Antibody edits against a P-II family nitrogen regulator

Target, a P-II family nitrogen regulator from the Bacteroidota/Chlorobiota group: MKEIKAFIRPNKVYDIVDKLKDAGFENITVSEAEGIGKFQDEKAFVSLMYSFTDSKIAKLEMVVKKKDVDSIVHIISEHGKTHEPGDGIIYVSDVERAYRVKTGLKNGF

Starting antibody Fv, numbered sequentially along each chain: VH: QVQLVQSGAEVKKPGASVKVSCKASGYTFTDLAMHWVRQAPGQGLEWMGRILPKIGEAKYAPRLQDRVTMTRDTSTSTVYMELSSLRSEDTAVYYCASGSGPMKYWGQGTTVTVSS VL: DVVMTQSPLSLPVTLGQPASISCKSSQSVEVIFGLIFLNWFQQRPGQSPRRLIYQGSKRSPGVPDRFSGSGSGTDFTLKISRVEAEDVGVYYCLQTVSYPKLFGQGTRLEIK

Structure prediction before any mutation:
């Protein structure tokens, strides 16, 4: 199994989630995050209201089968890109073990 | 520009099966999910399921899961919905629908009548 | 399941007057970033459904601006600012936040 962690522009979240659901990937965690350092994109978020924080970003998290990674990365990139700096980044990593919270059982699929 | 064209009306007896087709044109067939929605006479809309044309994977409404099958033929840009073990309650208009957002485009509907 | 409840089920309206249709979900169809998985459809007599509104408030292409959608969380409203004869039909809300996708029961709009 693979984990996909994507850091994307907030205004792209709906289109990406819509396209992922159309592709059958409906188990998505979305969270709010703030970037510090090189993740900041001054062009994209000049209108941000928080004077003491870096730019707001969206974080998408999914755990998926290895065979599905390329198609998911393609969807996130195609629908998240603006062709400008600060479009974000996608990490893919191995999931060594997974447990259901309800039962404590390993690989509770 | 975008068109979803469905097969013609069907009359079936209880216990039979029906297979309705939906041919897509004007967009890339494999890019969008195809949904099926039915409407019994004088009743509301019921979502039946959806198929992903690229891979042929489908998900079905739990109420229909044991009787419905969705397939596709990418060479003809056509999806199929088959409903088995027909009952009189399955008398309805059956629609296909696709498009971002979702369900931007709808077929013309296919009337299926189940009577003895 | 996220169940949708519409009210009223029948809505007689005088031509040129406003109309308002309510849709309430059993759980939030809004997530963070203002993502709203609520849609509105119109079905004129004898026709296929037509999408009017998506994302809670965005009009589909070709939909007149007398149609507007609003709401948040679990409570949503479709408004028609001035009802025309062509607006006769049944209106449905649809949630796409979770599986299975579920429509409201429908609201039949009729001219008095």

All structures and effects on binding here are computed predictions, with nothing measured in the laboratory.

Problem 1. Heavy L32 grazes target K19 and D22, and heavy L52 rests against target A23 and G24. How do heavy L32->G and L52->K compare with the starting design, our reference?

Solution. They are predicted to destabilize the complex, and no reliable pose emerges. Removing one leucine and making the other long and charged may cost nonpolar contact.

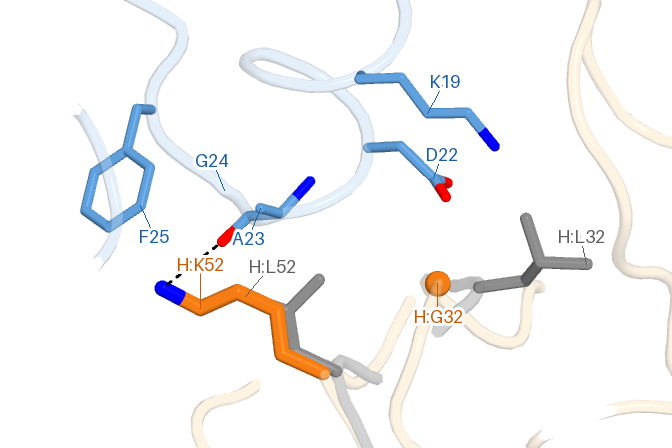
Heavy L32->G and L52->K near target K19, D22, A23 and G24, with old side chains gray, new ones orange and target residues blue. Each close-up shows one of several predicted models, with close polar atoms joined by dashes; a bond that most other predictions lack is treated as absent in the text.

Problem 2. Light F33 covers target P10, V30, S31, E32 and A58, while light F37 meets target Y14 and V17. What follows from light F33->W and F37->R?

Solution. The variant comes out behind in the prediction, its placement uncertain. Tryptophan may be too bulky, or arginine too polar for this hydrophobic patch.

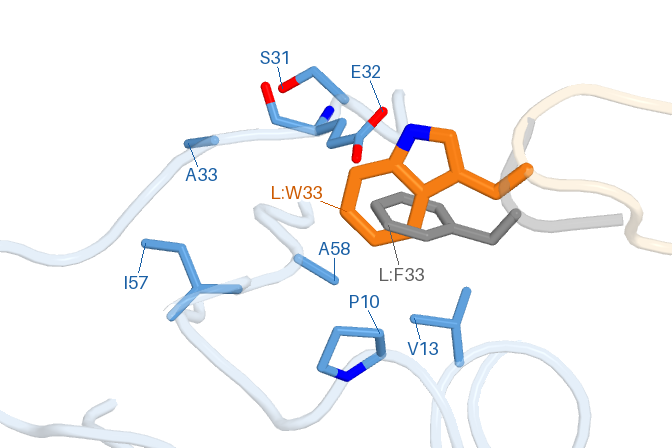
Light F33->W beside target P10, V13, S31, E32 and A58.

Problem 3. Heavy S100 hydrogen-bonds to target K19, and the heavy G101 backbone to target Y14 and D18. What do heavy S100->Q and G101->P do?

Solution. The pair is computed to be unfavorable and yields no trustworthy pose. Proline restricts the backbone and lacks an amide hydrogen, which could disrupt this loop's bonding; glutamine may also contribute.

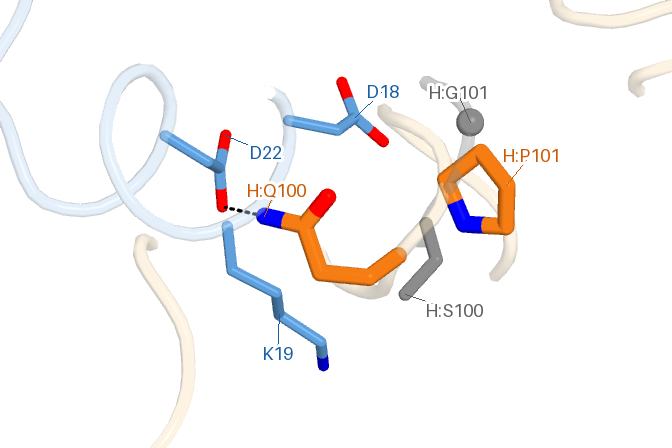
Heavy S100->Q and G101->P near target D18, K19 and D22.

Problem 4. Heavy H35 has no steady target contact, whereas light F37 lies against target Y14 and V17. How do heavy H35->N and light F37->G fare?

Solution. They are predicted to be harmful, leaving the binding position unresolved. Both replacements of light F37 remove its ring, suggesting that it matters, though neither is tested alone.

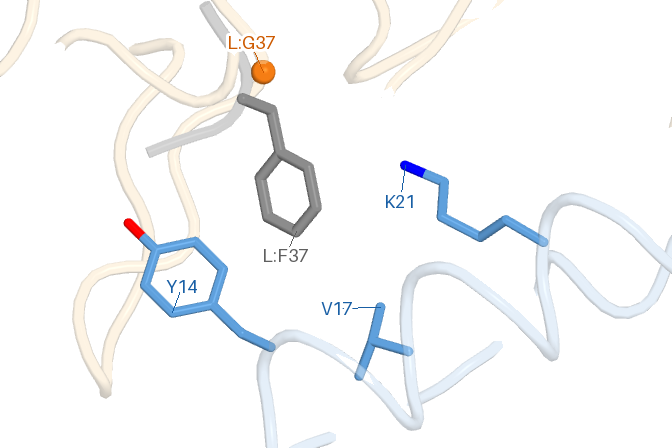
Light F37->G beside target Y14, V17 and K21.

Problem 5. Light I32 touches target V30 and S31, and light V97 brushes target K21. What is the effect of light I32->V and V97->L?

Solution. This variant is predicted to stabilize the complex and becomes the reference. Light V32 keeps the same contacts, while light L97 gains a backbone hydrogen bond to target K21. Leucine may position the loop better, but the edits share the credit.

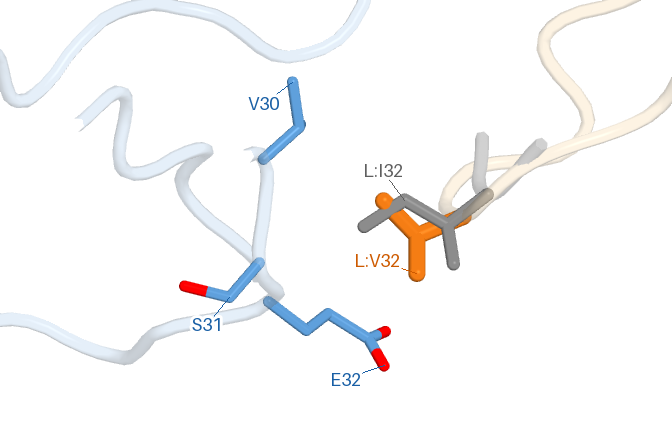
Light I32->V against target V30, S31 and E32.

Problem 6. Light L97 has that backbone bond to target K21, and light Y99 just reaches target E26. Where do light L97->E and Y99->Q rank?

Solution. They are inferior by the score. Yet light E97 keeps the bond, light Q99 touches and hydrogen-bonds to target E26, and light K101 no longer sits near the like-charged target K21. These contacts do not explain the loss.

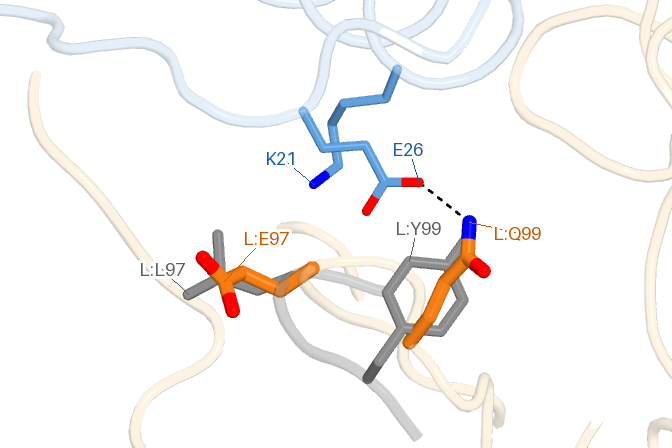
Light L97->E and Y99->Q near target K21 and E26.

Problem 7. Heavy S100 bonds to target K19, and heavy P102 skims target D18. What happens with heavy S100->K and P102->A?

Solution. The prediction puts the variant behind. Heavy K100 only brushes target D18, heavy A102 makes no steady contact, and heavy G101 loses its bond to target Y14. A longer side chain and the loss of proline's rigidity may unsettle the loop.

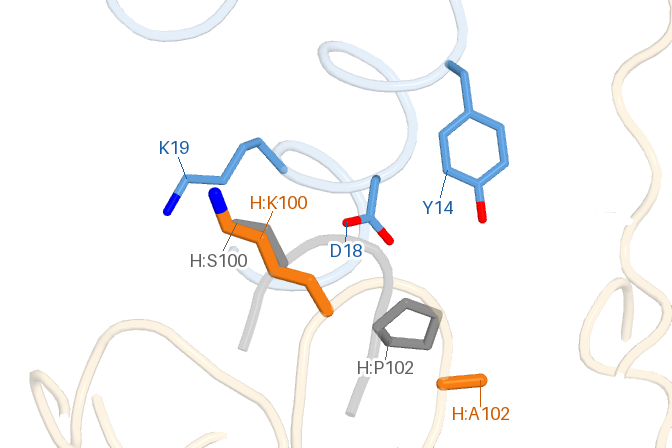
Heavy S100->K and P102->A near target Y14, D18 and K19.

Problem 8. Heavy A33 sits against target D22, and light L97 bonds through its backbone to target K21. What comes of heavy A33->Y and light L97->Y?

Solution. The pair is computed to be strongly unfavorable, with no dependable pose. Either large ring could crowd the end of the target helix.

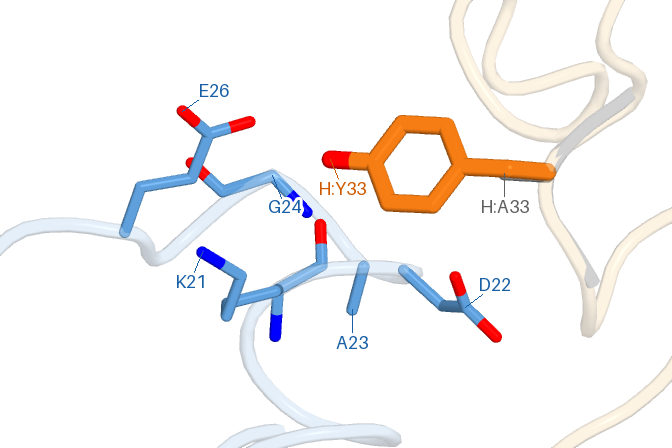
Heavy A33->Y, laid onto the reference pose, near target K21, D22, A23 and E26.

Problem 9. Heavy L32 lightly touches target K19 and D22, and the heavy G101 backbone bonds to target Y14 and D18. How do heavy L32->F and G101->F compare?

Solution. They are predicted to be harmless but no real help, so the reference stays. Heavy F32 keeps the faint contacts, while heavy F101 trades its bonds for packing against the same residues. Light I36 gains a backbone bond to target Y14, and heavy S100 loses its bond to target K19. Gains and losses may cancel.

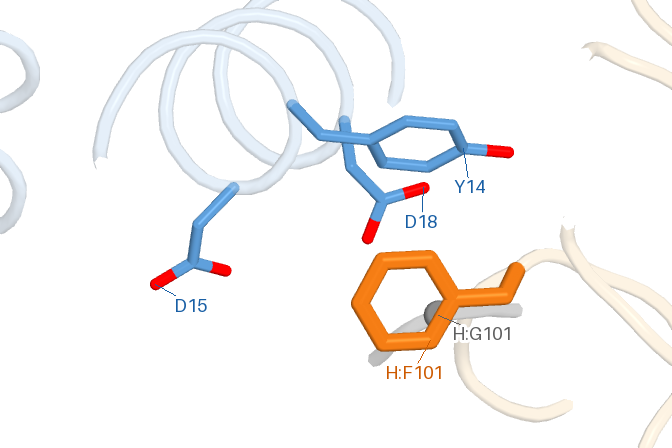
Heavy G101->F beside target Y14, D15 and D18.

Problem 10. In the reference, heavy S100 bonds to target K19 and light L97 to target K21. What do heavy S100->H and light L97->S bring?

Solution. The variant comes out far behind in the prediction and cannot be placed reliably. Every larger residue tried at heavy 100 appears in a losing variant, hinting at limited room, though losing the leucine could matter as much.

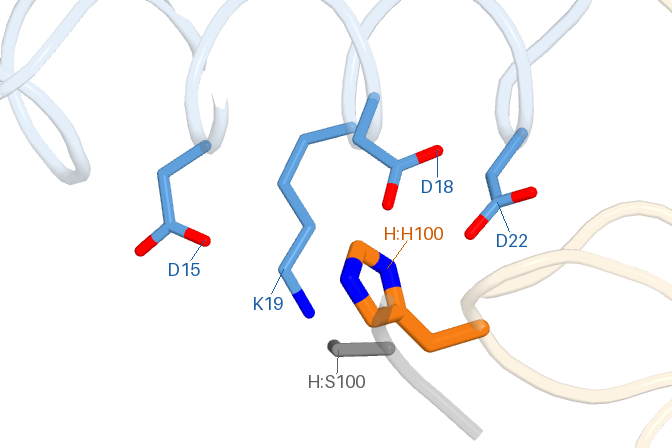
Heavy S100->H near target D15, D18, K19 and D22.

Problem 11. Heavy R50 forms a salt bridge with target E26, and light V32 contacts target V30 and S31. What about heavy R50->A and light V32->S?

Solution. Together they are predicted to destabilize the complex, and the pose is uncertain. Alanine cannot pair with a charge and serine offers little nonpolar surface, so either could be responsible.

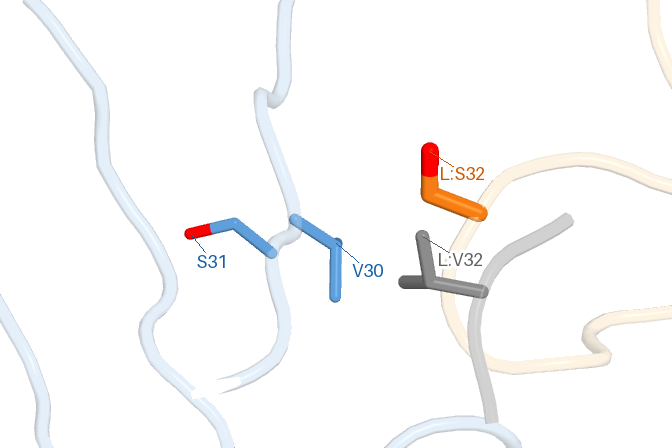
Light V32->S beside target V30 and S31.

Problem 12. Light F33 nestles among target P10, V30, S31, E32, I57 and A58, and light L97 bonds to target K21. How does light F33->W do alongside L97->G?

Solution. The variant is inferior by the score and lacks a credible pose. Tryptophan again may overfill the site, while glycine may loosen the loop facing target K21.

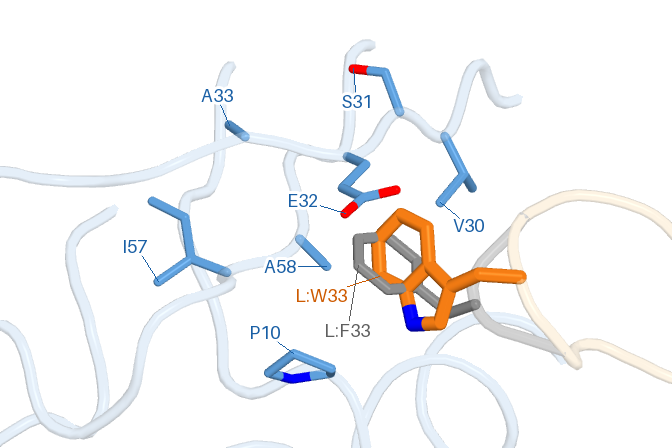
Light F33->W among target P10, V30, S31, E32, I57 and A58.

Problem 13. Heavy L32 grazes target K19 and D22, and light Q55 leans on target Y14. What results from heavy L32->V and light Q55->E?

Solution. The pair is computed to be roughly neutral and is not kept. Heavy V32 brushes only target D22, and light E55 still meets target Y14. Glutamate resembles glutamine in shape, which probably preserves that contact.

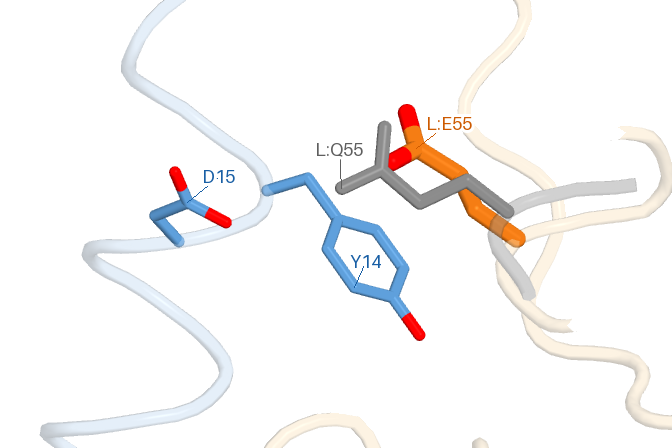
Light Q55->E near target Y14 and D15.

Problem 14. Heavy L32 makes faint contact with target K19 and D22, as light Y99 does with target E26. How do heavy L32->Y and light Y99->S fare?

Solution. They are predicted to be helpful and form the new reference. Heavy Y32 settles against target D22, and the backbones of heavy D31 and A33 bond to target K19 and D22, respectively. Light S99 has no steady contact, heavy S100 loses its bond to target K19, and light F33 leaves target V30. Closer seating of the heavy loop may outweigh those losses, though neither edit is isolated.

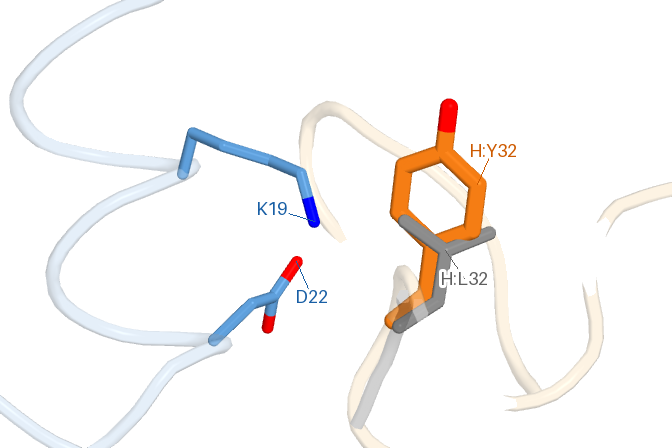
Heavy L32->Y beside target K19 and D22.

Problem 15. Heavy L52 now touches target D22, and the heavy G101 backbone bonds to target Y14 and D18. What do heavy L52->A and G101->H do?

Solution. The variant comes out ahead in the prediction and becomes the reference. Heavy A52 contacts target A23. Heavy H101 lies against target Y14 and D18, keeps a backbone bond to D18 and hydrogen-bonds to target D15. Heavy A33 gains packing with target D22, light F33 reaches target V13, and light S99 bonds to target E26. Histidine offers a ring with polar atoms that phenylalanine lacks, and alanine may allow a closer approach; either could help.

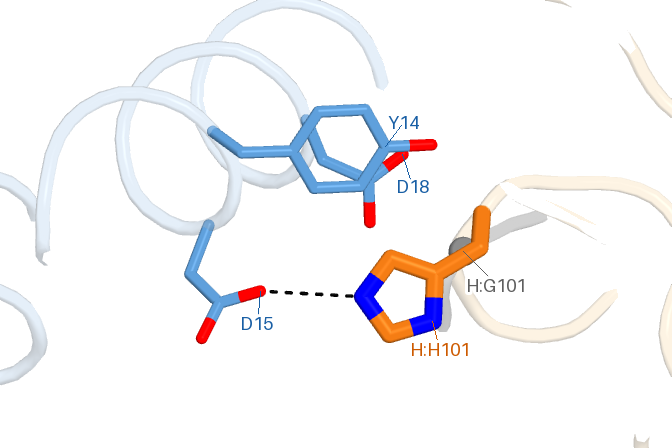
Heavy G101->H beside target Y14, D15 and D18.

The best design carries heavy L32->Y, L52->A and G101->H with light I32->V, V97->L and Y99->S. It is far superior to the start by the score, and its predicted interface is moderately confident.

Final sequences: VH: QVQLVQSGAEVKKPGASVKVSCKASGYTFTDYAMHWVRQAPGQGLEWMGRIAPKIGEAKYAPRLQDRVTMTRDTSTSTVYMELSSLRSEDTAVYYCASGSHPMKYWGQGTTVTVSS VL: DVVMTQSPLSLPVTLGQPASISCKSSQSVEVVFGLIFLNWFQQRPGQSPRRLIYQGSKRSPGVPDRFSGSGSGTDFTLKISRVEAEDVGVYYCLQTLSSPKLFGQGTRLEIK

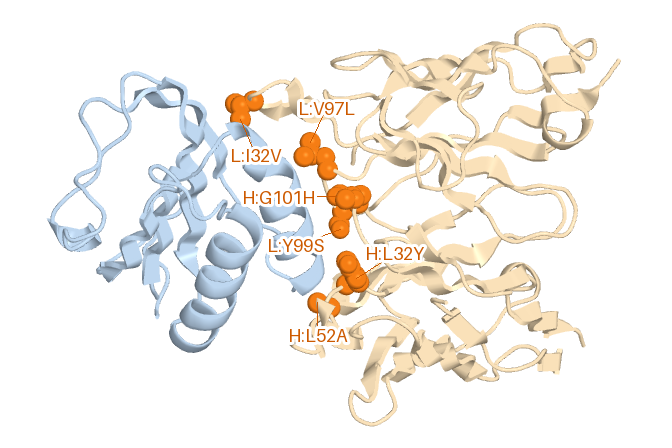
The final complex, with the target pale blue, the binder pale orange and side chains that differ from the start as orange spheres.

The predictions favor nonpolar cover for target P10, V13, Y14, V17, V30 and A58, supplied by light V32, F33, L35 and F37. Along the target helix, they favor a ring that can hydrogen-bond at heavy 101, facing Y14, D15 and D18, and tyrosine at heavy 32 against D22. Backbone bonds from heavy D31 and A33 and light T96 and L97 hold target K19, D22 and K21. Small residues suit heavy 33 and 52, near target D22 and A23, while target E26 takes a positive partner at heavy R50 and a small polar one at light S99.

Because all edits come in pairs, the cautions are tentative. The predictions argue against tryptophan at light 33, removing the light F37 ring or heavy R50 charge, replacing light L97, enlarging heavy A33 or S100, and placing lysine at heavy 52 or proline at heavy 101.